Antibody swaps against a YopX protein domain-containing protein

Target, YopX protein domain-containing protein: MKIGTDKNGKEIKIGDVLLYRELVGTEVEDEGDEVEYEEFDHYIQVLEKDNEVIVCDLDSDEWWFLHQFSFSDYKIVSDY

Starting antibody Fv, numbered sequentially along each chain: VH: EVQLVESGGGLVQPGGSLRLSCAASGFTVSNYKMHWVRQAPGKGLEWVAVIDEKRGMTAYADSVKGRFTISADTSKNTAYLQMNSLRAEDTAVYYCARNLELDRRIIAYWGQGTLVTVSS VL: DIQMTQSPSSLSASVGDRVTITCRASQDIENRLAWYQQKPGKAPKLLIYSASTLESGVPSRFSGSGSGTDFTLTISSLQPEDFATYYCQQDLPSAFTFGQGTKVEIK

The predicted pose of the binder on its target:
């Protein structure tokens, strides 16, 4: 069954964990328009439940059916 | 005060495109889920799309997936719905909506809607 | 996808009547159900979420019950301002579906 591709075009498989890395910029007031960045990592996992493929958010109880979800901003990771 | 103001609706021919805007005030769009929900004249509500920009997540109803794209621009505090390959059955009032503070899955705040008419 | 079926499609009632509207999900959605009220020409308004939790500012004559697949919205004593269409909506999974609506008309 074809699940989709991550943002780099890599084929996604059941069990894969994918990452979206949020970059949050904060201006440093005393240094003019300089911006400092913090990273926040958000993970999803592709799973099979009751013969259906679903996408689970690993930081909450939310999930989606595969056919509704967009992987365009996510990349597969091996070190979760 | 939370406010959502939709704009960009109008009359368009089948196969055409429109971009809807949802200008938000009283909160930062990237911290919440933003939804589009539509209602054909005299019909019920149909969920269309959601964006959770903080989590890089978008999802679409089957009826629009591949034709519509939800996005957000944090610098303008505005969500968008790009609608391509429009069909007569896309004729509806389009509402922008935001989740409830206490539960991200519950739609609680709605704009007044913008009408899209797809007709020859 | 999860289908939400409301019953009845419409009803007529008098001020003071007890009104009951039901919503059935095509699969178990736990308590992940909301009820909305929509008046003509207006956006929907959230009444109840999590099956039975009343949203702030909503009159106590509105109540919700149910879990799993069968849910009920009750108006204990119908008021003239309750003339509207009511929608149920599931949020499990996070891609939502609405019921077809129930139109409540005042006799």
């Amino acid at each position: 069954m074809k699940i989709g591709t991550d943002k780099n075009g890599k084929e996604i498989k059941i069990g894969d964990v994918l990452l979206y890395r949020e970059l949050v910029g904060t201006e440093v007031e005393d240094e003019g328009d300089e911006v400092e960045y913090e990273e926040f990592d958000h993970y999803i996992q592709v799973l099979e439940k009751d013969n259906e493929v679903i996408v689970c958010d690993l930081d909450s109880d939310e999930w989606w059916f595969l056919h509704q979800f967009s992987f365009s901003d996510y990349k597969i990771v091996s070190d979760y | 005060e939370v406010q959502l103001v939709e704009s960009g609706g109008g009359l368009v021919q089948p196969g055409g495109s429109l971009r809807l805007s949802c200008a938000a005030s009283g909160f930062t769009v990237s911290n919440y889920k933003m939804h589009w929900v539509r209602q054909a004249p005299g019909k019920g509500l149909e969920w269309v799309a959601v964006i959770d920009e903080k989590r890089g997540m978008t999802a679409y109803a089957d009826s629009v997936k591949g034709r519509f794209t939800i996005s957000a621009d944090t610098s303008k505090n505005t969500a968008y719905l790009q609608m391509n390959s429009l069909r007569a059955e896309d004729t509806a009032v389009y509402y922008c909506a935001r989740n409830l503070e206490l539960d991200r899955r519950i739609i609680a705040y709605w704009g007044q809607g913008t009408l899209v008419t797809v007709s020859s | 996808d999860i289908q939400m079926t409301q019953s009845p499609s419409s009803l007529s009632a008098s001020v003071g009547d007890r009104v009951t509207i039901t919503c059935r999900a095509s699969q178990d959605i736990e308590n992940r159900l909301a009820w909305y009220q929509q008046k003509p020409g207006k956006a929907p308004k959230l009444l109840i979420y999590s099956a039975s939790t009343l949203e702030s500012g909503v009159p106590s004559r509105f109540s919700g019950s149910g879990s799993g697949t069968d849910f009920t919205l009750t108006i204990s004593s119908l008021q003239p301002e309750d003339f509207a269409t009511y929608y149920c909506q599931q949020d499990l999974p996070s891609a939502f579906t609405f019921g077809q609506g129930t139109k409540v008309e005042i006799k």

All complexes here are modelled, and the binding outcomes are predicted from them rather than measured.

1. Suppose someone swaps in heavy p.Arg55Ile with light p.Pro93Asn and p.Ala95Tyr. Is that an upgrade for predicted binding? Prediction: No, a downgrade. In the starting design, heavy Arg55 forms a salt bridge with target Asp57, light Pro93 rests against target Trp63, Trp64 and Phe65, and light Ala95 meets target Trp64 and Gln68. The candidate has no reliable placement. Losing the charge pair may contribute, but the swaps cannot be judged separately.

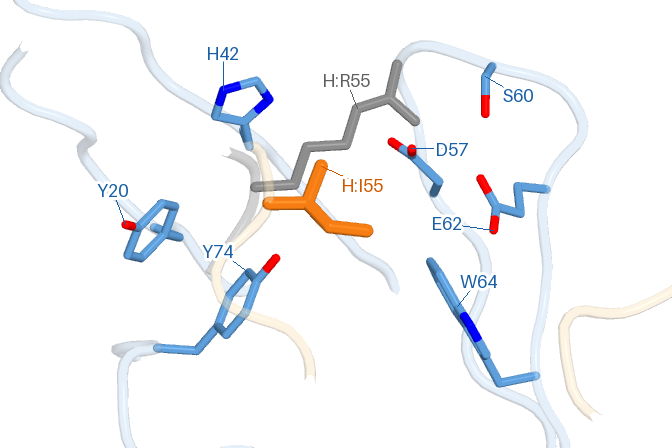
Heavy p.Arg55Ile near target His42 and Asp57, with the old side chain gray, the new one orange and target residues blue. Throughout, dashed lines are the polar contacts of just the one model drawn; a bond that most other predictions lack is treated as absent in the text.

2. Could you help me understand how light p.Leu92Phe affects modelled recognition of the target? Prediction: Recognition suffers greatly. Light Leu92, in the CDR-L3 loop, lies against target Trp63. The larger, stiffer phenylalanine may fit poorly in the starting loop, though the modelled complex is too uncertain to show why.

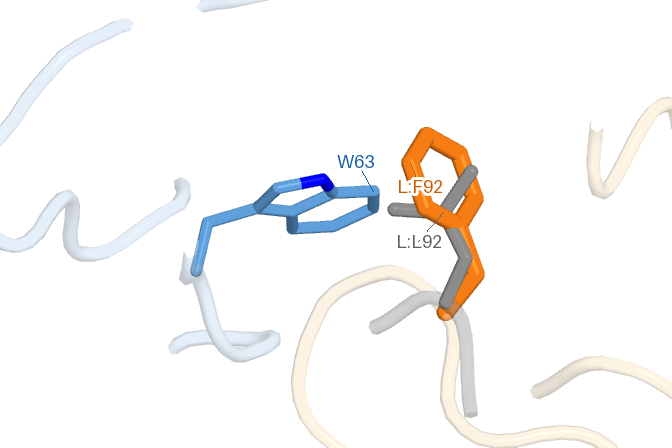
Light p.Leu92Phe overlaid on the earlier pose, beside target Trp63.

3. Do heavy p.Glu53Ala and p.Arg55Leu with light p.Pro93Tyr weaken or strengthen predicted binding? Prediction: They weaken it sharply. Heavy Glu53 only grazes target Tyr20, so likelier causes are removing the charge facing target Asp57 or crowding target Trp63, Trp64 and Phe65 with tyrosine. No dependable structure emerges to settle this.

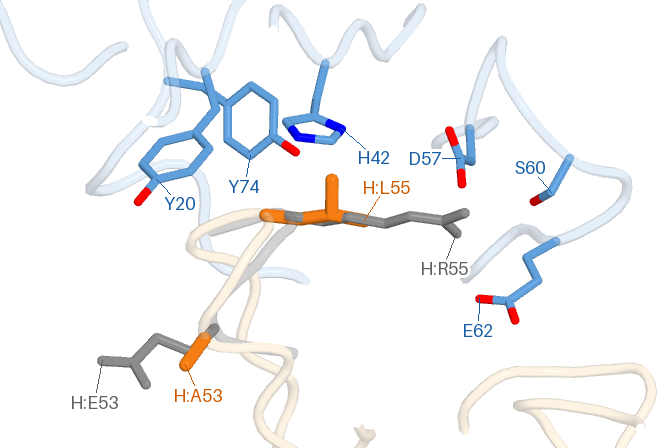
Heavy p.Arg55Leu and p.Glu53Ala overlaid on the earlier pose, with target Tyr20, His42 and Asp57.

4. Suppose heavy p.Lys33Phe and p.Thr58Ile go in with light p.Leu92Val and p.Ser94Val. Is an upgrade expected? Prediction: No, a large downgrade. Heavy Lys33 pairs with target Glu62, a salt bridge phenylalanine cannot make. Heavy Thr58 and light Ser94 bond backbone to backbone with target Ser70 and Trp63, respectively. Bulkier side chains might disturb those bonds, but the candidate's placement is unresolved.

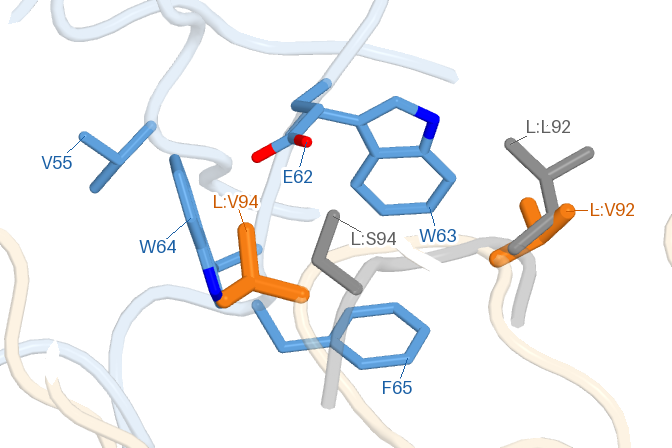
Light p.Ser94Val and p.Leu92Val overlaid on the earlier pose, near target Trp63, Trp64 and Phe65.

5. What does heavy p.Glu53Thr do to modelled recognition? Prediction: Recognition looks essentially the same. Either residue at this CDR-H2 position merely brushes target Tyr20, suggesting that the charge matters little. Elsewhere, light Ala95 loses its packing against target Gln68. The starting antibody remains the best design so far.

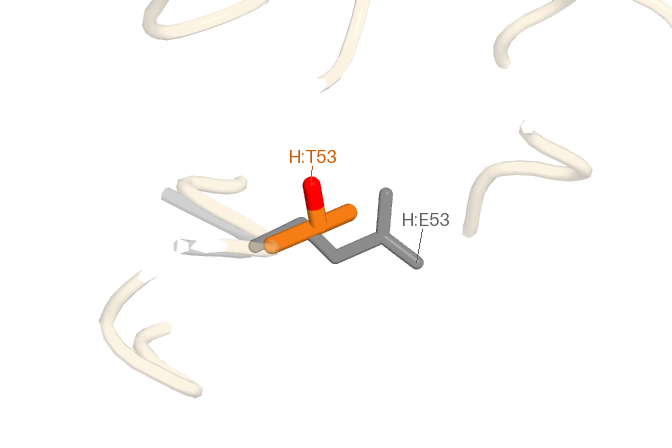
Heavy p.Glu53Thr, with no target residue close enough to draw.

6. Do heavy p.Arg55Asp and p.Gly56Leu with light p.Ser94Tyr weaken or strengthen computed binding? Prediction: They weaken it greatly. Aspartate puts a negative charge where heavy Arg55 pairs with target Asp57, which may cause repulsion. The other swaps add bulk near target Asp73 and Trp64. Without a trustworthy pose, both explanations remain inferences.

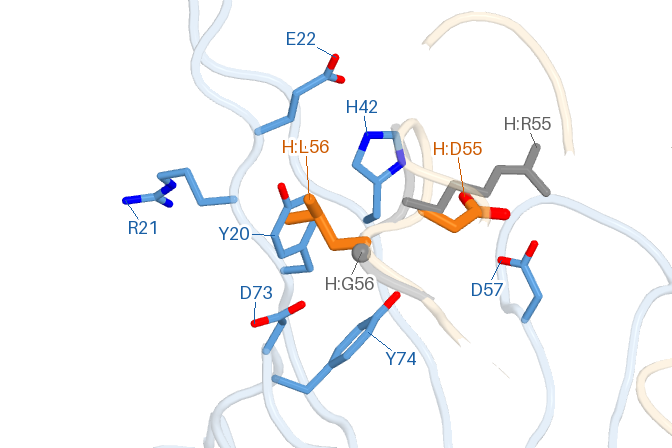
Heavy p.Arg55Asp and p.Gly56Leu overlaid on the earlier pose, with target Tyr20, Asp57 and Asp73.

7. Suppose someone combines heavy p.Arg55Lys and p.Met57Ile with light p.Leu92Phe and p.Ser94Gly. Is that an upgrade for predicted binding? Prediction: Yes, an upgrade, and all four swaps carry forward. Heavy Lys55 preserves arginine's contacts with target His42, Asp57 and Tyr74. Heavy Ile57 still packs against target Trp64 and Phe69 but leaves Asp57 and Tyr74. Light Gly94 keeps the backbone bond to target Trp63 while giving up contact with Trp64, which light Phe96 now reaches. Light Phe92, harmful alone, only skims target Trp63. Glycine's flexibility may help the loop accommodate it, though no swap can be credited individually.

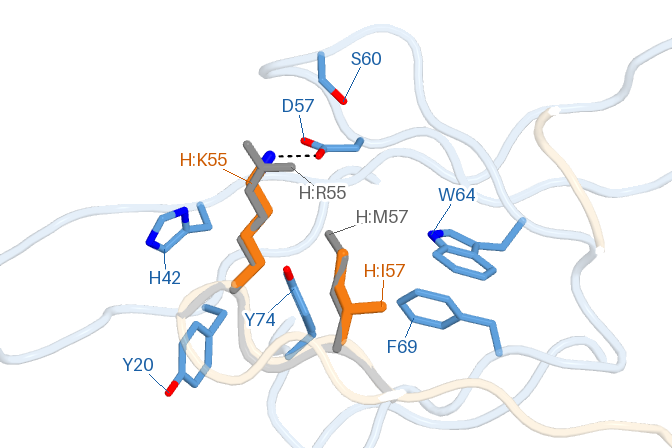
Heavy p.Arg55Lys and p.Met57Ile among target His42, Asp57, Trp64 and Phe69.

8. How do heavy p.Lys54His and p.Ile57Thr with light p.Phe96Ile affect modelled recognition? Prediction: Recognition suffers badly. In the best design so far, heavy Lys54 forms a salt bridge with target Glu22, while heavy Ile57 and light Phe96 press against target Trp64. Mostly neutral histidine and two smaller side chains could erode both kinds of contact, but the new arrangement is uncertain.

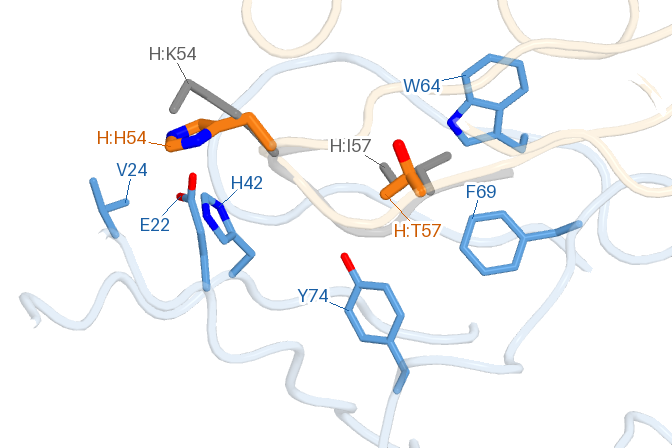
Heavy p.Ile57Thr and p.Lys54His overlaid on the earlier pose, near target Glu22, Trp64 and Phe69.

9. Do light p.Pro93Gly, p.Gly94Ser and p.Ala95Leu weaken or strengthen predicted binding? Prediction: They weaken it severely. Light Pro93 and Gly94 hold target Trp63 through packing and a backbone bond, while light Ala95 just reaches target Gln68. Changing three consecutive residues may reshape CDR-L3, although the candidate cannot be placed reliably.

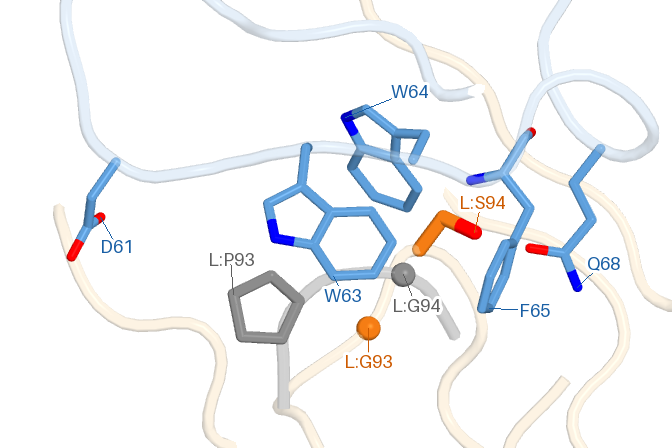
Light p.Gly94Ser and p.Pro93Gly overlaid on the earlier pose, beside target Trp63, Trp64 and Phe65.

10. Suppose light p.Pro93Val goes in alone. Is an upgrade expected? Prediction: Yes, and this becomes the best design so far. Light Pro93 by now packs only against target Trp63, whereas valine reaches Trp64 and Phe65 too. Its branched, nonpolar side chain seems to suit this aromatic patch, and removing proline may free the backbone. Light Phe92 gains a backbone hydrogen bond to target Trp63, and heavy Ile57 reaches target Tyr74. In exchange, heavy Val50 and Ala59 lose packing against target Trp64, as does heavy Asp62 against target His67.

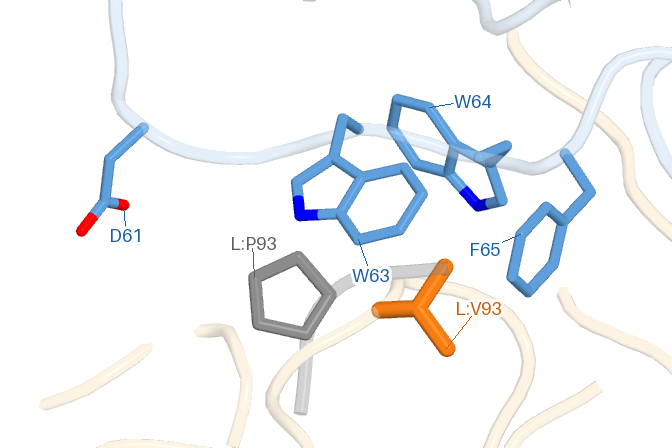
Light p.Pro93Val beside target Trp63, Trp64 and Phe65.

11. Could you explain the effect of heavy p.Ile57Val and p.Thr58Val with light p.Val93Ile and p.Gly94Ala on computed recognition? Prediction: Recognition suffers greatly. Shortening heavy Ile57 may loosen its fit against target Trp64, Phe69 and Tyr74, while enlarging light Val93 and Gly94 may crowd target Trp63. No credible pose shows which of these modest changes matters.

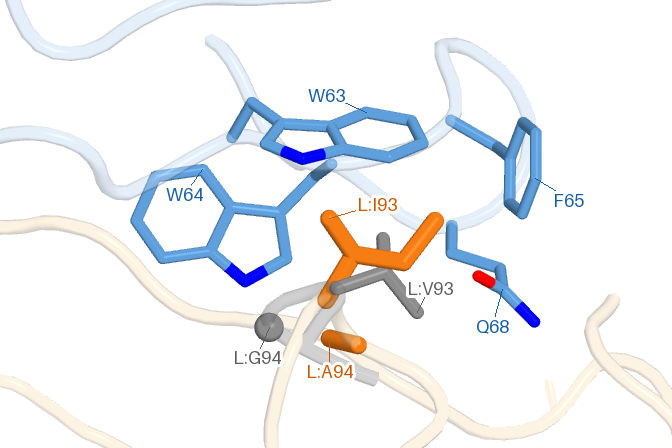
Light p.Val93Ile and p.Gly94Ala overlaid on the earlier pose, with target Trp63, Trp64 and Phe65.

12. Do heavy p.Lys33Ser, p.Gly56Ser and p.Arg105Tyr with light p.Gly94Leu weaken or strengthen predicted binding? Prediction: They weaken it sharply. Heavy Lys33 and Arg105 form salt bridges with target Glu62 and Asp61, respectively, and neither replacement is charged. Leucine also adds bulk where light Gly94 bonds to target Trp63. Either change could explain why no convincing complex emerges.

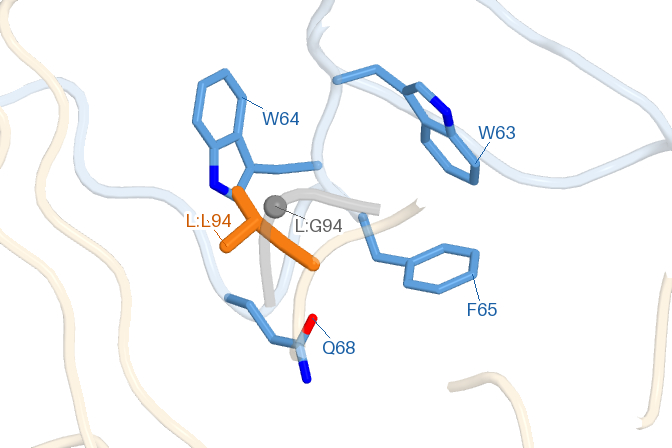
Light p.Gly94Leu overlaid on the earlier pose, near target Trp63, Trp64 and Gln68.

13. Suppose someone swaps in heavy p.Gly56Ser and p.Thr58Ala with light p.Ala95Ser. Is that an upgrade for modelled binding? Prediction: Yes, an upgrade, and all three are kept. Where glycine scarcely makes contact, heavy Ser56 nestles against target Tyr20 and Asp73 and hydrogen-bonds to the latter. Light Ser95 adds a hydrogen bond to its packing against target Gln68, which heavy Asp62 now also engages. Heavy Ala58 retains the backbone bond to target Ser70. The small hydroxyl side chains plausibly supply the gain, though neither is tested alone and heavy Ser56 does not rescue candidate 12.

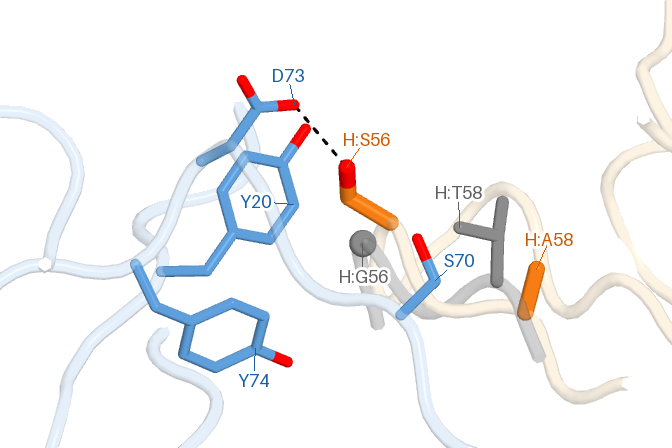
Heavy p.Gly56Ser and p.Thr58Ala with target Tyr20, Ser70, Asp73 and Tyr74.

14. What happens to predicted recognition with heavy p.Lys55Leu, p.Ile57Met and p.Ala58Thr plus light p.Ser95Leu? Prediction: It suffers severely. Heavy Met57 and Thr58 restore starting residues, so suspicion falls more on the leucines, which can neither form a salt bridge with target Asp57 nor offer a side-chain hydrogen bond to target Gln68. Their new contacts remain unresolved.

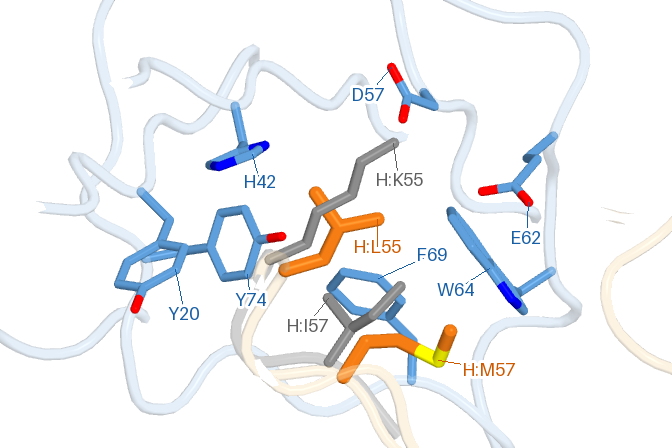
Heavy p.Lys55Leu and p.Ile57Met near target Asp57, Trp64 and Phe69.

15. Does heavy p.Ser56Met with light p.Phe92Tyr and p.Gly94Leu weaken or strengthen computed binding? Prediction: It weakens it greatly. Methionine removes the hydroxyl beside target Asp73, and both light swaps enlarge residues whose backbones bond to target Trp63. Lost bonding and crowding are plausible, but the model gives no firm placement.

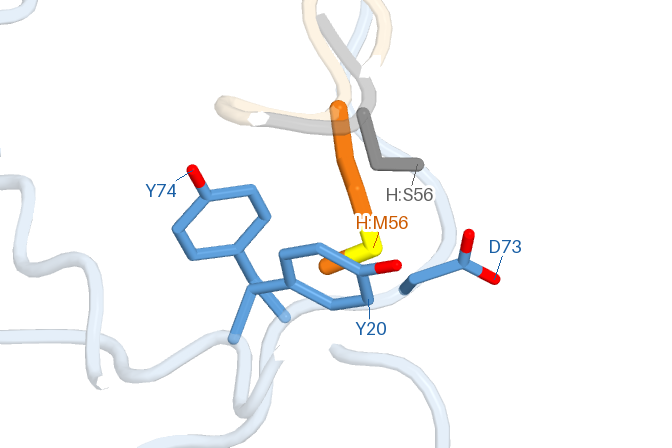
Heavy p.Ser56Met overlaid on the earlier pose, beside target Tyr20, Asp73 and Tyr74.

16. Suppose heavy p.Lys55Arg and p.Arg105Lys join light p.Val93Ile and p.Ser95Asn. Is an upgrade expected? Prediction: No, a large downgrade. Heavy Arg55 and light Ile93 keep their predecessors' contacts. Heavy Lys105 retains the salt bridge with target Asp61 but loses the hydrogen bond to its backbone. Light Asn95 adds contacts with target Trp64 and Phe65, and heavy Arg104 gains a salt bridge with target Glu62. These contacts do not explain so large a drop.

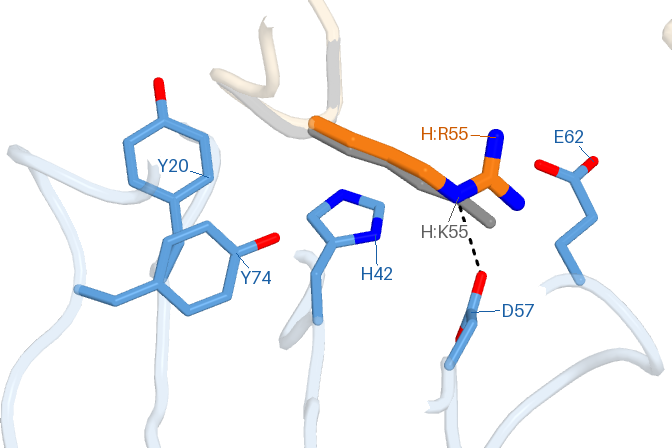
Heavy p.Lys55Arg with target His42, Asp57 and Tyr74.

Candidate 13 is the overall best, predicted to bind far better than the starting antibody: VH: EVQLVESGGGLVQPGGSLRLSCAASGFTVSNYKMHWVRQAPGKGLEWVAVIDEKKSIAAYADSVKGRFTISADTSKNTAYLQMNSLRAEDTAVYYCARNLELDRRIIAYWGQGTLVTVSS VL: DIQMTQSPSSLSASVGDRVTITCRASQDIENRLAWYQQKPGKAPKLLIYSASTLESGVPSRFSGSGSGTDFTLTISSLQPEDFATYYCQQDFVGSFTFGQGTKVEIK

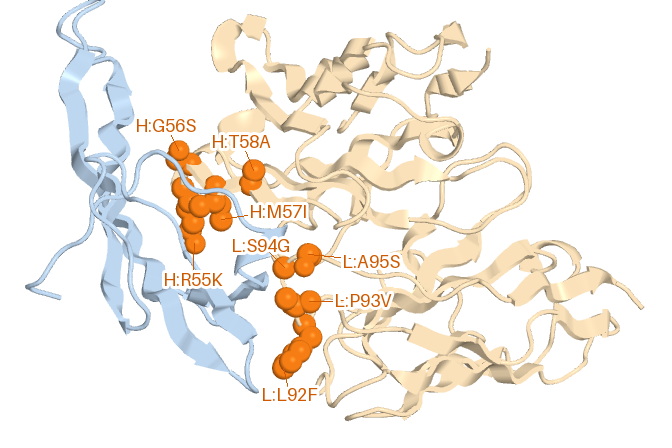
The whole final complex, with the target pale blue, the binder pale orange and side chains that differ from the start as orange spheres.

What does this target want from a binder? The predictions favor positive charges facing its acidic residues: heavy Lys33, Lys54, Lys55 and Arg105 opposite target Glu62, Glu22, Asp57 and Asp61, respectively. They favor moderately sized nonpolar side chains against its aromatic residues, with heavy Ile57 on target Trp64, Phe69 and Tyr74, and light Val93 on target Trp63, Trp64 and Phe65. Only that valine's benefit is shown in isolation.

Small residues appear to suit the remaining loop positions: heavy Ser56 and light Ser95 for hydrogen bonds to target Asp73 and Gln68, and heavy Ala58 and light Gly94 for backbone pairing with target Ser70 and Trp63. Heavy framework residues Tyr60, Asp62 and Lys65 add bonds around target His67 and Gln68.

The predictions disfavor combinations that remove the positive charges or put bulk at heavy position 56 or light position 94. Context matters too, since light Phe92 belongs to the best design yet is strongly disfavored as a lone swap in the starting antibody.